The target was an archease domain-containing protein from Chloroflexota, and the sequence used may be one domain of it. Archeases are best known as partners of the RNA ligase RtcB. The binder was a helical miniprotein of 86 residues. All structures and outcomes here were computed, not measured: they are in silico predictions that rest on a model's scoring of the interface, and whether any of these designs really binds is unknown.

Target sequence: MSPLTSPNDFEVVDHTADWALRIYGSDLTQLLSNAAIGMASLMVQDIRQVPVHVERYLELEAYDAETLLVDWLTELAFWAEDEQLIFPEISLSDVTDTHLKASLKGSRVAELLKHIKAVTYHNLEIEKTERGLAATVVFDV

Starting binder sequence: DFFDDDDDFDDDDREFLRALRREIRRKIRFRLRRLRGPSRERKRRVIEYLLAYVEYKIFRHKGPDSEVSRRMLRRFSRYIRDVFDD

Backbone model:
């Protein structure tokens, strides 16, 4: 089964020492979902091949939309590093600039292609565009 | 104490710092409950996450080029490292 997003929802931006993703979403919910799938796609060869065997739940409160995005990706990166869990299926609810709830479905993977040491705030700003929201997230790997 | 008596922080800055300290304590507690064992690398990742968050909050409050911002960053950097350094 294909992932929930298309290639237009994010793109890898080459960075000399780190990795970056340019992420688009029609609203904050889509931006958060596309960011999570984009980050997971850096860590595994084919996210479409990750089965669903494990469920996790997450609720976050944050100061603003940028910190919510960083906290969201940071929690997912921690699950990948600590438990080798990758979640191709994501259901977000109750999303505001400062809050989200998530149901995450996926599985343990045998190997991560990239080990994300940190999700950074480098030049992070969620921009309003004609097609919704966009952001560039820089990862320290 | 975290806010030295002779600090030049105004009331708004002091309130900001107290609120940020509370946020950091909550983030530490949340993260510690999820850590599996006392890995040096895991502690480093949590420290880096906390420092990045603090920097972001301070720079939005007073800007990156402010001497006030640099003082705030030094206080939080020491606080965070002390929590994990023991």
């Amino acid at each position: 089964m294909s992932p929930l997003t298309s290639p237009n929802d994010f793109e890898v931006v080459d960075h000399t020492a780190d990795w970056a993703l340019r992420i688009y979403g029609s609203d904050l919910t889509q931006l958060l979902s596309n960011a999570a799938i984009g980050m997971a796609s850096l860590m595994v060869q084919d996210i479409r091949q990750v089965p669903v065997h494990v469920e996790r739940y997450l609720e976050l409160e944050a100061y603003d939309a940028e910190t919510l995005l960083v906290d969201w990706l940071t929690e997912l990166a921690f699950w990948a590093e600590d438990e080798q869990l990758i979640f191709p299926e994501i259901s977000l609810s109750d999303v505001t600039d400062t809050h989200l709830k998530a149901s995450l479905k996926g599985s343990r993977v045998a190997e991560l292609l990239k080990h994300i040491k940190a999700v950074t705030y480098h030049n992070l700003e969620i921009e309003k565009t004609e097609r919704g929201l966009a952001a560039t997230v820089v990862f320290d790997v | 104490d975290f806010f030295d008596d002779d600090d030049d922080f105004d009331d708004d800055d002091r309130e900001f710092l107290r609120a940020l300290r509370r946020e950091i304590r909550r983030k530490i507690r949340f993260r510690l409950r999820r850590l599996r064992g006392p890995s040096r690398e895991r502690k480093r990742r949590v420290i880096e996450y906390l420092l990045a968050y603090v920097e972001y909050k301070i720079f939005r409050h007073k800007g990156p080029d402010s001497e006030v911002s640099r003082r705030m960053l030094r206080r939080f950097s020491r606080y965070i490292r002390d929590v994990f350094d023991d």

The site on the target centred on a helical stretch rich in acids, with Glu66, Asp71, Glu75, Glu81 and Asp82, and with Phe78 and Trp79 exposed among them. Beside it lay a loop with Tyr63 and Asp64, short strands carrying Leu58, Leu60 and Lys117, and Tyr121. In the starting model, the binder met this surface with two helices. Helix 1 placed Lys27 at the target's Asp71, Phe30 and Arg34 at Glu75, and Arg31 at Phe78. Helix 2 placed Arg42 and Arg45 at Asp82, Tyr49 at Asp71 and Thr74, Tyr53 at Thr67, Tyr56 at Asp64, and Lys57 at Tyr63.

The first variant carried R34M, at the end of helix 1. With this mutation, the binder appeared to bind the target much less tightly, by prediction, and the starting design remained the running best. Arg34 had formed a salt bridge with the target's Glu75 and packed against Trp79. Methionine is uncharged and could not keep the salt bridge, but the model gave no reliable placement for Met34, so the contacts do not explain the size of the loss.

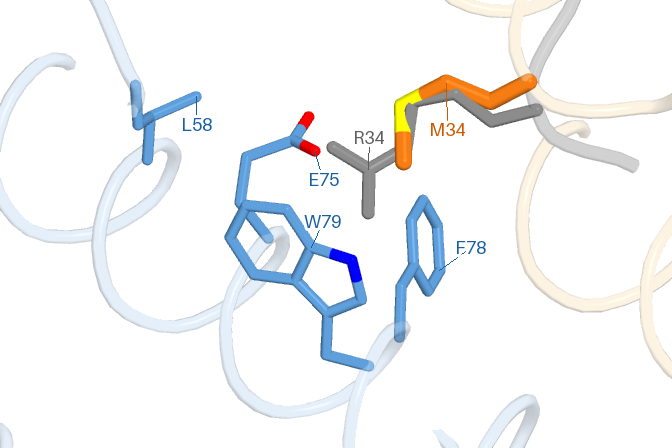
Close-up of R34M, with the old side chain in gray, the new one in orange and the target's Leu58, Glu75, Phe78 and Trp79 in blue. Each close-up shows one of several predicted models, with close polar atoms joined by dashes; the text counts only contacts that most of the models share.

The next variant carried R45K on helix 2. It probably bound the target worse than the running best, according to the prediction, and was not kept. Arg45 had packed against the target's Phe78 and Glu81 and formed a salt bridge with Asp82. Lysine keeps the positive charge, so charge alone was apparently not enough; arginine's larger, flatter head group may have suited this mixed acidic and aromatic patch better. The position of Lys45 itself was uncertain.

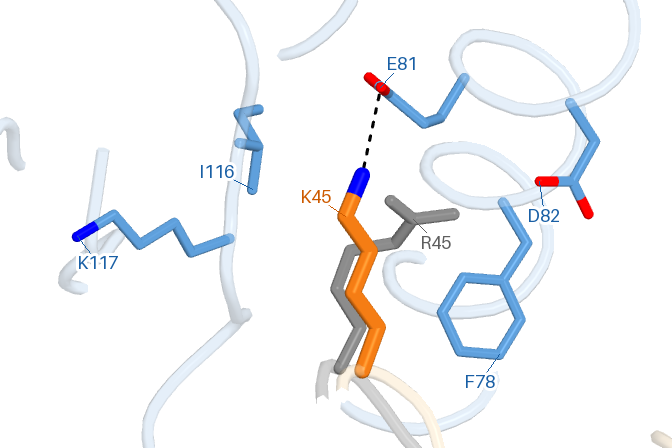
Close-up of R45K beside the target's Phe78, Glu81, Asp82, Ile116 and Lys117.

E41D + R45E + R60K, all on helix 2, were then scored together on the starting design. The verdict was a large predicted loss, and the mutations were dropped. Glu41 had made no steady contact and Arg60 only a slight one with the target's Asp64, whereas Arg45 had sat against Glu81 and Asp82. An acid at position 45 would probably be repelled by those two acids, although the variant's interface was not placed reliably and the three mutations were not separated.

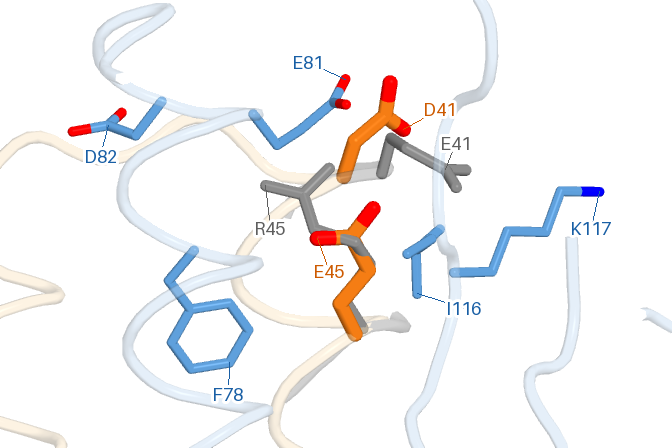
Close-up of R45E and E41D beside the target's Phe78, Glu81, Asp82, Ile116 and Lys117.

Position 34 was revisited with R34S. When this mutation was applied, contact with the target was predicted to persist at about the same strength; the variant did not displace the running best. Ser34 made no steady contact, so both the salt bridge to the target's Glu75 and the packing on Trp79 were gone. The small, polar serine was probably easy to accommodate at the rim, and Arg34's contacts seemed dispensable in this model. That makes the predicted cost of methionine harder to attribute to the lost salt bridge.

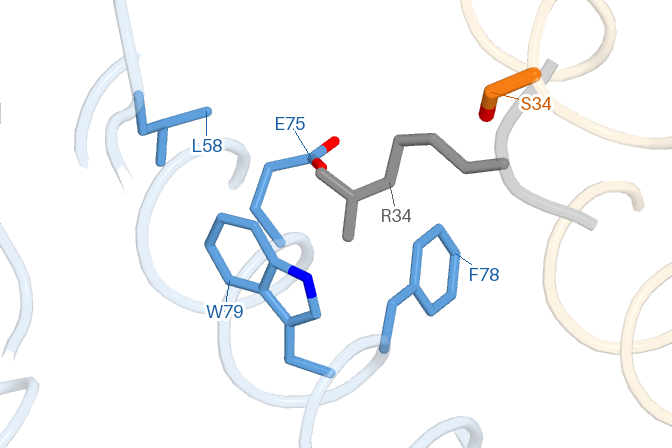
Close-up of R34S beside the target's Leu58, Glu75, Phe78 and Trp79.

The following variant combined F30R + R34V on helix 1 with Y53S on helix 2. The bottom line was that predicted binding was essentially unaffected, and the starting design stayed in place. Arg30 still packed on the target's Glu75 and added a salt bridge to it, while Val34 and Ser53 kept only slight contacts. Tyr49 now packed on Phe78 and Lys57 on Thr67. The new charge pairing may have offset the lost contacts, but the mutations cannot be judged separately.

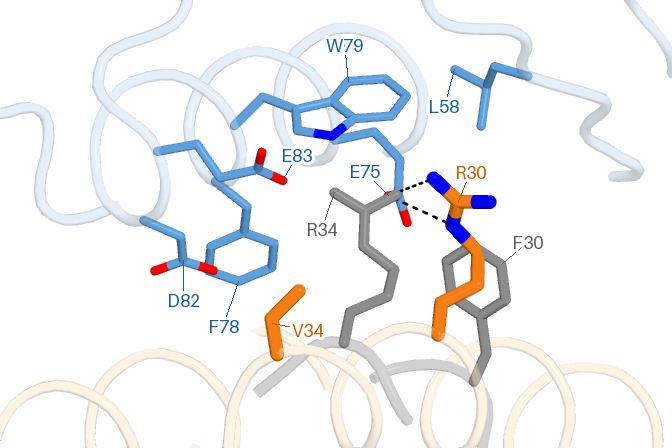
Close-up of F30R and R34V beside the target's Leu58, Glu75, Phe78, Trp79, Asp82 and Glu83.

E41V + R45I + Y49F came next, all on helix 2. With these mutations, the binder appeared to bind the target far less tightly in the model, and none was carried forward. Isoleucine removed the charge that Arg45 had offered to the target's Asp82, and phenylalanine removed the hydroxyl group with which Tyr49 had hydrogen-bonded to Asp71. Both are plausible costs on an acidic surface, but the variant's contacts could not be placed reliably and the shares remain unknown.

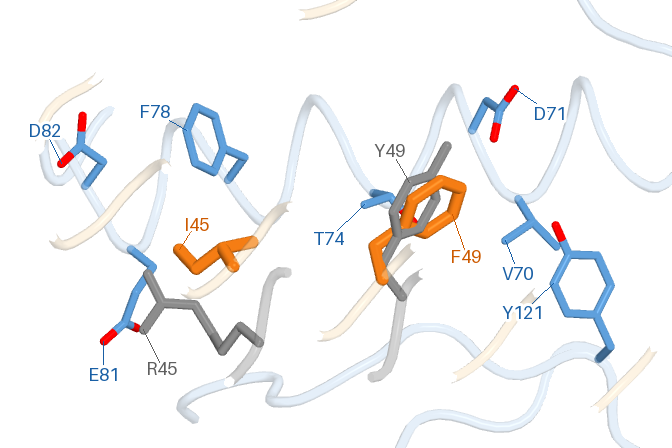
Close-up of R45I and Y49F beside the target's Val70, Asp71, Thr74, Phe78, Glu81, Asp82 and Tyr121.

The K27D variant changed a single residue on helix 1. It probably bound the target much worse, as predicted, and the running best was unchanged. Lys27 had formed a salt bridge with the target's Asp71. Aspartate reverses the charge, so attraction was likely replaced by repulsion, although no dependable position for Asp27 emerged.

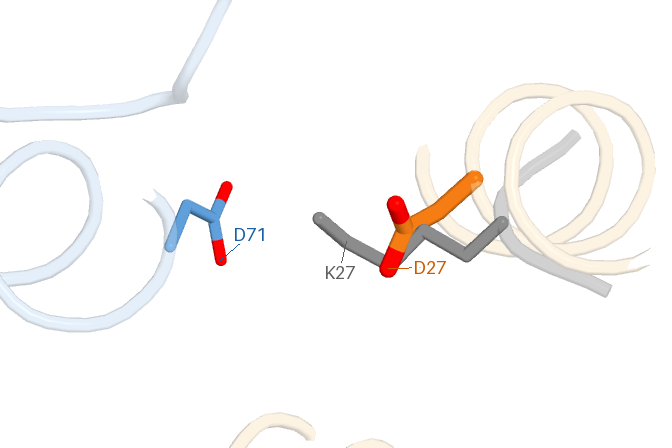
Close-up of K27D beside the target's Asp71.

F30Y + R34L on helix 1 and A52R on helix 2 were scored as one variant. The verdict was a predicted loss, and the starting design was retained. Tyr30 packed more widely than Phe30, reaching the target's Leu58 and Leu60 as well as Glu75, and Arg52 formed a salt bridge with Asp140 in place of Ala52's packing on Tyr121. Leu34, however, only grazed Glu75. The added contacts evidently did not compensate in the model, and which mutation was responsible is unresolved.

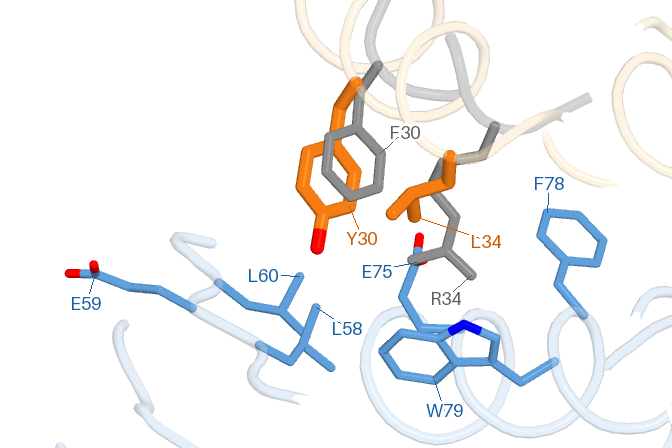
Close-up of F30Y and R34L beside the target's Leu58, Glu59, Leu60, Glu75, Phe78 and Trp79.

The next variant joined R31V on helix 1 with R42E and K57A on helix 2. When these were applied, contact with the target was expected to weaken greatly, and the variant was set aside. Arg31 had packed on the target's Phe78, Arg42 had paired with Asp82, and Lys57 had packed on Tyr63. Glutamate at position 42 would place like charges near each other, a likely part of the cost. The new contacts were too uncertain to divide the loss among the three mutations.

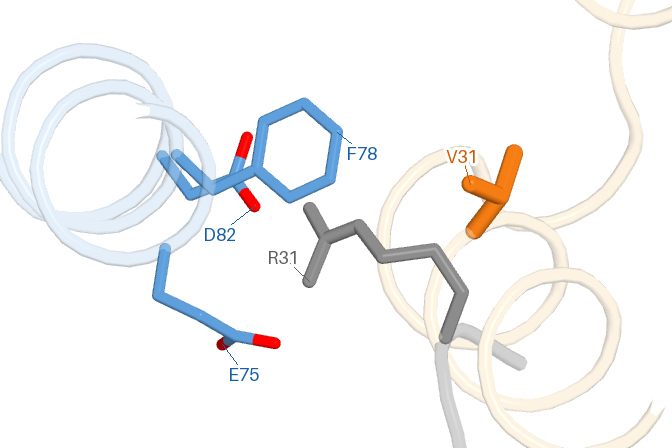
Close-up of R31V beside the target's Glu75, Phe78 and Asp82.

E41K + R44Q + R45K again altered helix 2. The bottom line was poorer predicted binding, so the running best stood. Glu41 had lacked a steady contact, and Arg44 had made only a glancing one with the target's Lys117. Arg45 had been the main contact of the three, and R45K alone had also been predicted to cost binding. The result was consistent with a preference for arginine there, but the model did not place the new side chains confidently.

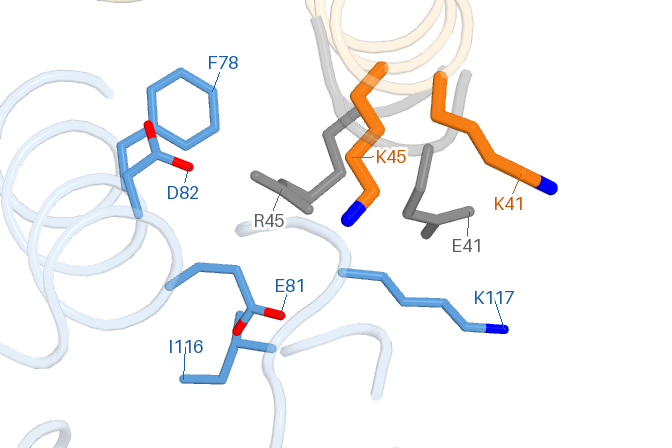
Close-up of R45K and E41K beside the target's Phe78, Glu81, Asp82, Ile116 and Lys117.

P38L lay in the loop between helices 1 and 2. With this mutation, the binder appeared to bind the target more tightly, by prediction, and P38L was carried forward as the new running best. Neither Pro38 nor Leu38 made a steady contact with the target, so the contacts do not explain the gain. An indirect effect through the binder's own loop is possible, but nothing in the interface demonstrates it.

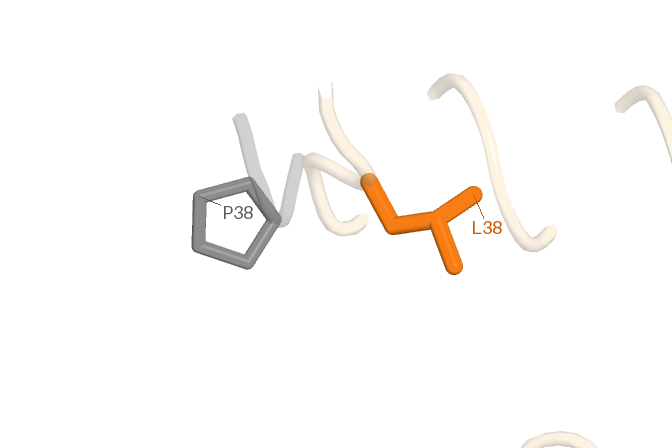
Close-up of P38L in the binder's loop, with no target residue close enough to be drawn.

On that P38L background, Y49Q was made on helix 2. The variant probably bound the target worse, in the model's estimate, and P38L alone remained the running best. Tyr49 had hydrogen-bonded to the target's Asp71 and packed on Asp71 and Thr74. Gln49 instead hydrogen-bonded to Thr74 and to the backbone of Val119, while still packing on Thr74. The new polar contacts apparently did not repay the loss of the aromatic ring and its contact with Asp71.

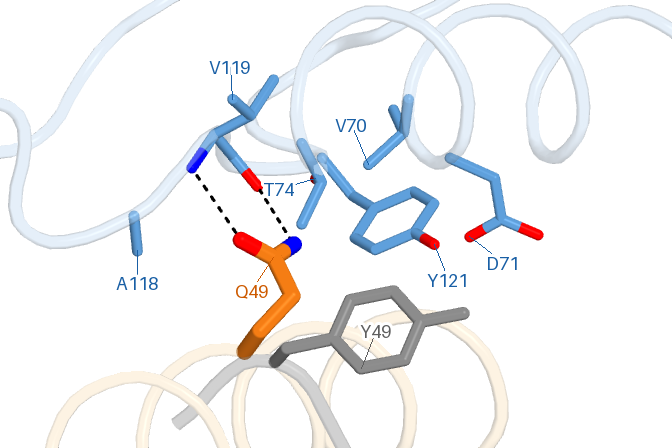
Close-up of Y49Q beside the target's Val70, Asp71, Thr74, Ala118, Val119 and Tyr121.

R31Q + R36K + R60E spanned helix 1, the loop and helix 2. Scored together, they gave a large predicted loss and were discarded. In the running best, Arg31 had formed a salt bridge with the target's Glu75 and Arg60 one with Asp64, while Arg36 had no steady contact. Glutamine gives up the first charge pairing, and glutamate at position 60 sets an acid near another acid; both probably counted against the variant. Its own contacts could not be read with confidence.

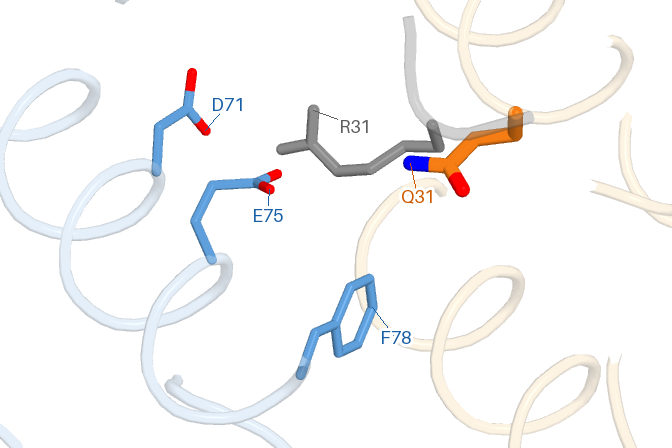
Close-up of R31Q laid onto the earlier design's pose, beside the target's Asp71, Glu75 and Phe78.

Y49Q then returned together with K57V + H61E, all on helix 2. When the three were applied, contact with the target was predicted to strengthen, and all three joined P38L in the running best. Gln49 kept its hydrogen bond to the target's Thr74, and Val57 still packed on Tyr63. The binder's Glu61, where His61 had made no steady contact, hydrogen-bonded to and packed on Tyr63. Arg26 also gained a salt bridge with the target's Glu61, and Tyr53 a hydrogen bond to the backbone of Tyr63. Since Y49Q alone had been predicted to weaken binding, the improvement depended on adding the other two; their separate shares are unknown.

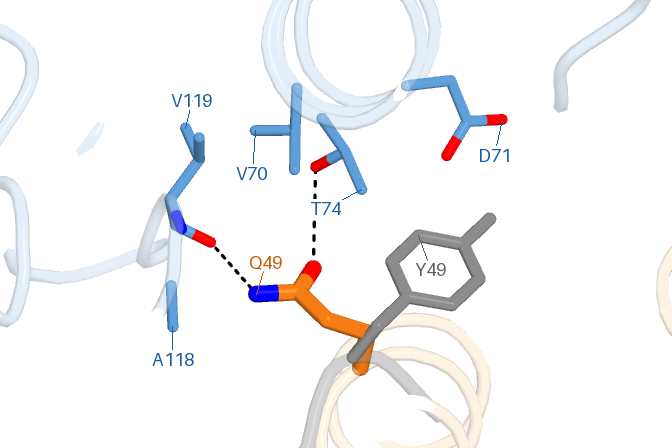
Close-up of Y49Q beside the target's Val70, Asp71, Thr74, Ala118 and Val119.

E23L was made on helix 1 of this improved design. The bottom line was poorer predicted binding, and Glu23 was retained. Glu23 had only brushed the target's Glu61, Ala62 and Tyr63, while Leu23 packed firmly on all three. Elsewhere, though, Gln49 lost its hydrogen bond to Thr74 and Tyr56 its hydrogen bond to Asp64. Greasy contact gained locally probably did not make up for the polar contacts lost.

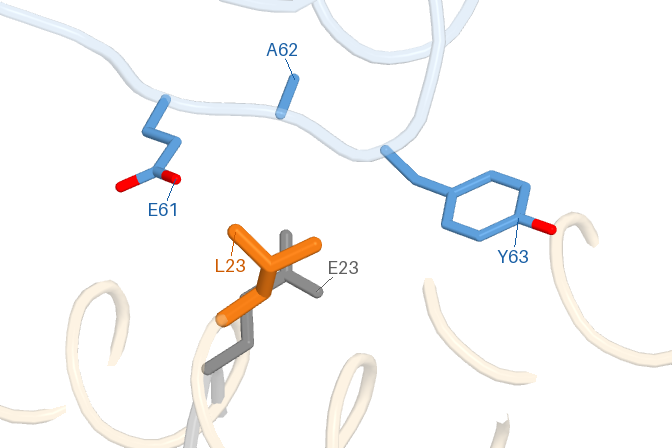
Close-up of E23L beside the target's Glu61, Ala62 and Tyr63.

R31Y + L35K + R60N changed helix 1, the loop and helix 2. With them, the binder appeared to bind the target about as tightly as before, by prediction, and they were not adopted. Tyr31 exchanged a salt bridge with the target's Glu75 for packing on Phe78, and Asn60 still packed on Tyr63, as Arg60 had. Lys35 lost Leu35's slight contacts. Aromatic packing at position 31 may have balanced the lost charge pairing, though the three mutations were not isolated.

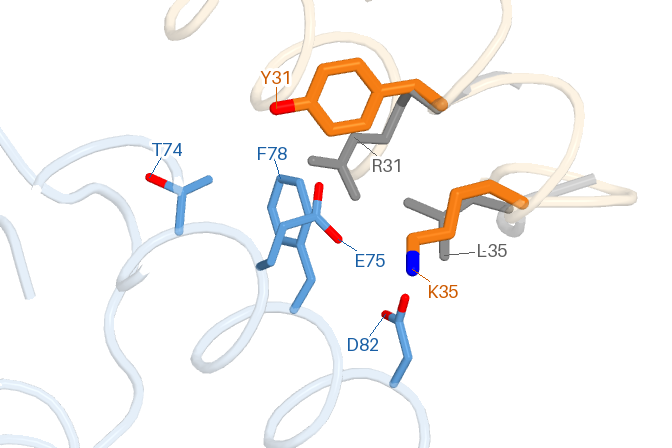
Close-up of R31Y and L35K beside the target's Thr74, Glu75, Phe78 and Asp82.

Y53S, seen earlier in a combination, was now made alone on helix 2. The variant probably bound the target worse, according to the model, and Tyr53 stayed. Tyr53 had hydrogen-bonded to the backbone of the target's Tyr63 and packed on Thr67 and Asp71; Ser53 packed only on Tyr121. The hydrogen bonds from Gln49 to Thr74 and from Tyr56 to Asp64 also disappeared, despite a new salt bridge from Arg60 to Glu66. Serine was probably too small to fill tyrosine's place in this background.

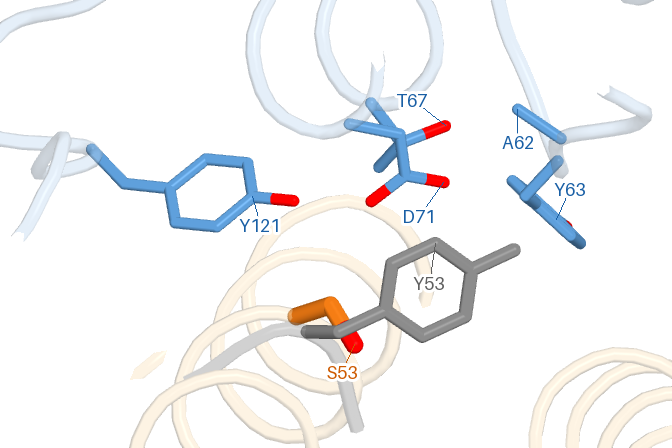
Close-up of Y53S beside the target's Ala62, Tyr63, Thr67, Asp71 and Tyr121.

Y56T changed the neighbouring tyrosine on helix 2. Once scored, it too received the verdict of a predicted loss, and Tyr56 was kept. Tyr56 had hydrogen-bonded to the target's Asp64 and packed on Asp64, Thr67 and Tyr121. Thr56 retained only the packing on Tyr121. Threonine has a hydroxyl group but lacks the ring and the reach, which likely accounts for the narrower contact.

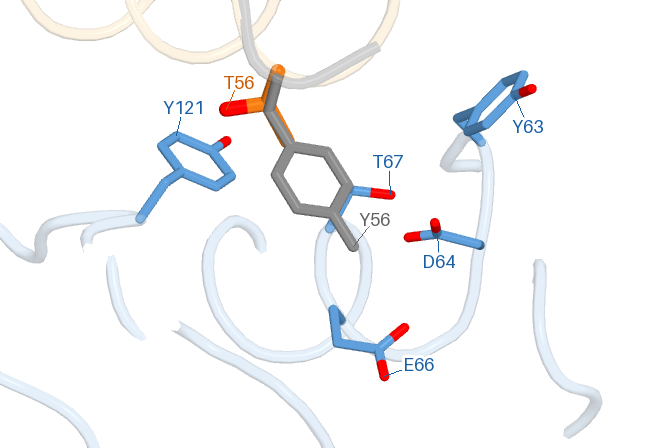
Close-up of Y56T beside the target's Tyr63, Asp64, Glu66, Thr67 and Tyr121.

The last variant combined R42M + A52S on helix 2 with V83S on helix 3. When these were applied, contact with the target was predicted to strengthen, and all three were carried forward. Arg42 had packed on and paired with the target's Asp82; Met42 instead packed on Phe78 and Glu81. Ser52 kept Ala52's packing on Tyr121, and position 83 made no steady contact before or after. Methionine's flexible, nonpolar side chain may have suited Phe78, but no variant isolated its contribution.

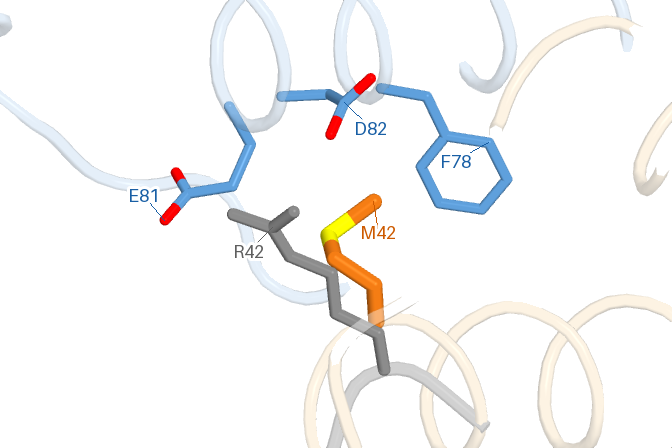
Close-up of R42M beside the target's Phe78, Glu81 and Asp82.

This last variant was the overall best, and its predicted binding was far better than that of the starting design. It carried P38L + R42M + Y49Q + A52S + K57V + H61E + V83S.

Final binder sequence: DFFDDDDDFDDDDREFLRALRREIRRKIRFRLRRLRGLSREMKRRVIEQLLSYVEYVIFREKGPDSEVSRRMLRRFSRYIRDSFDD

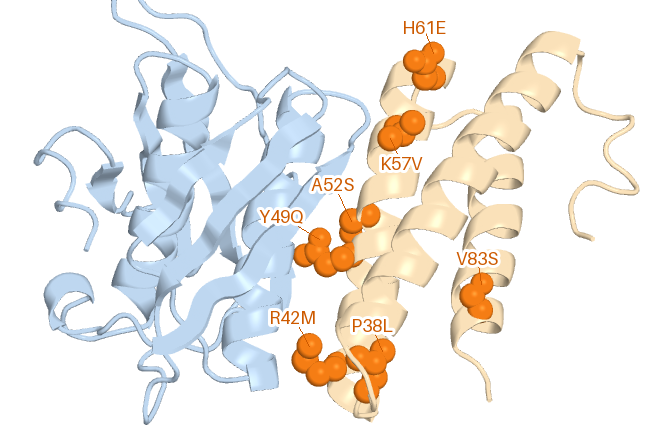
The whole final complex, with the target in pale blue, the binder in pale orange and the side chains that differ from the start as orange spheres.

Taken together, the predictions favored a binder that answers this target's acidic helix with well-placed positive charge. Lys27, facing the target's Asp71, should stay basic, since reversing its charge alone was predicted to be very costly. Arg45, near Phe78, Glu81 and Asp82, is best left as arginine: lysine alone was predicted to be worse, and every combination that replaced Arg45 also lost ground.

The predictions also favored large aromatic side chains with a polar group at positions 53 and 56, where they reached the target's Tyr63, Asp64, Thr67 and Tyr121. Threonine at 56 was predicted to be worse, as was serine at 53 when tested alone, although serine at 53 had been tolerated within one earlier combination. Around Tyr63, valine at 57 and glutamate at 61 were favored as a pair, and glutamine at 49 was favored only in their company.

Other positions appeared more permissive or less settled. Position 34 accepted serine but not methionine, for reasons the contacts do not show. At 31, tyrosine was tolerated in a combination, while valine and glutamine appeared only in combinations that fared much worse. Methionine at 42 and leucine at 38 belonged to the best design, the first untested alone and the second unexplained by contacts.

What to avoid, on these predictions, is an acid facing the target's acids, as at 27, and probably at 42, 45 and 60, where the evidence came from combinations. The binder's Glu61 shows that an acid can still fit where it meets Tyr63. Extra nonpolar packing is no guarantee either: leucine at 23 gained contacts and was still predicted to bind less well.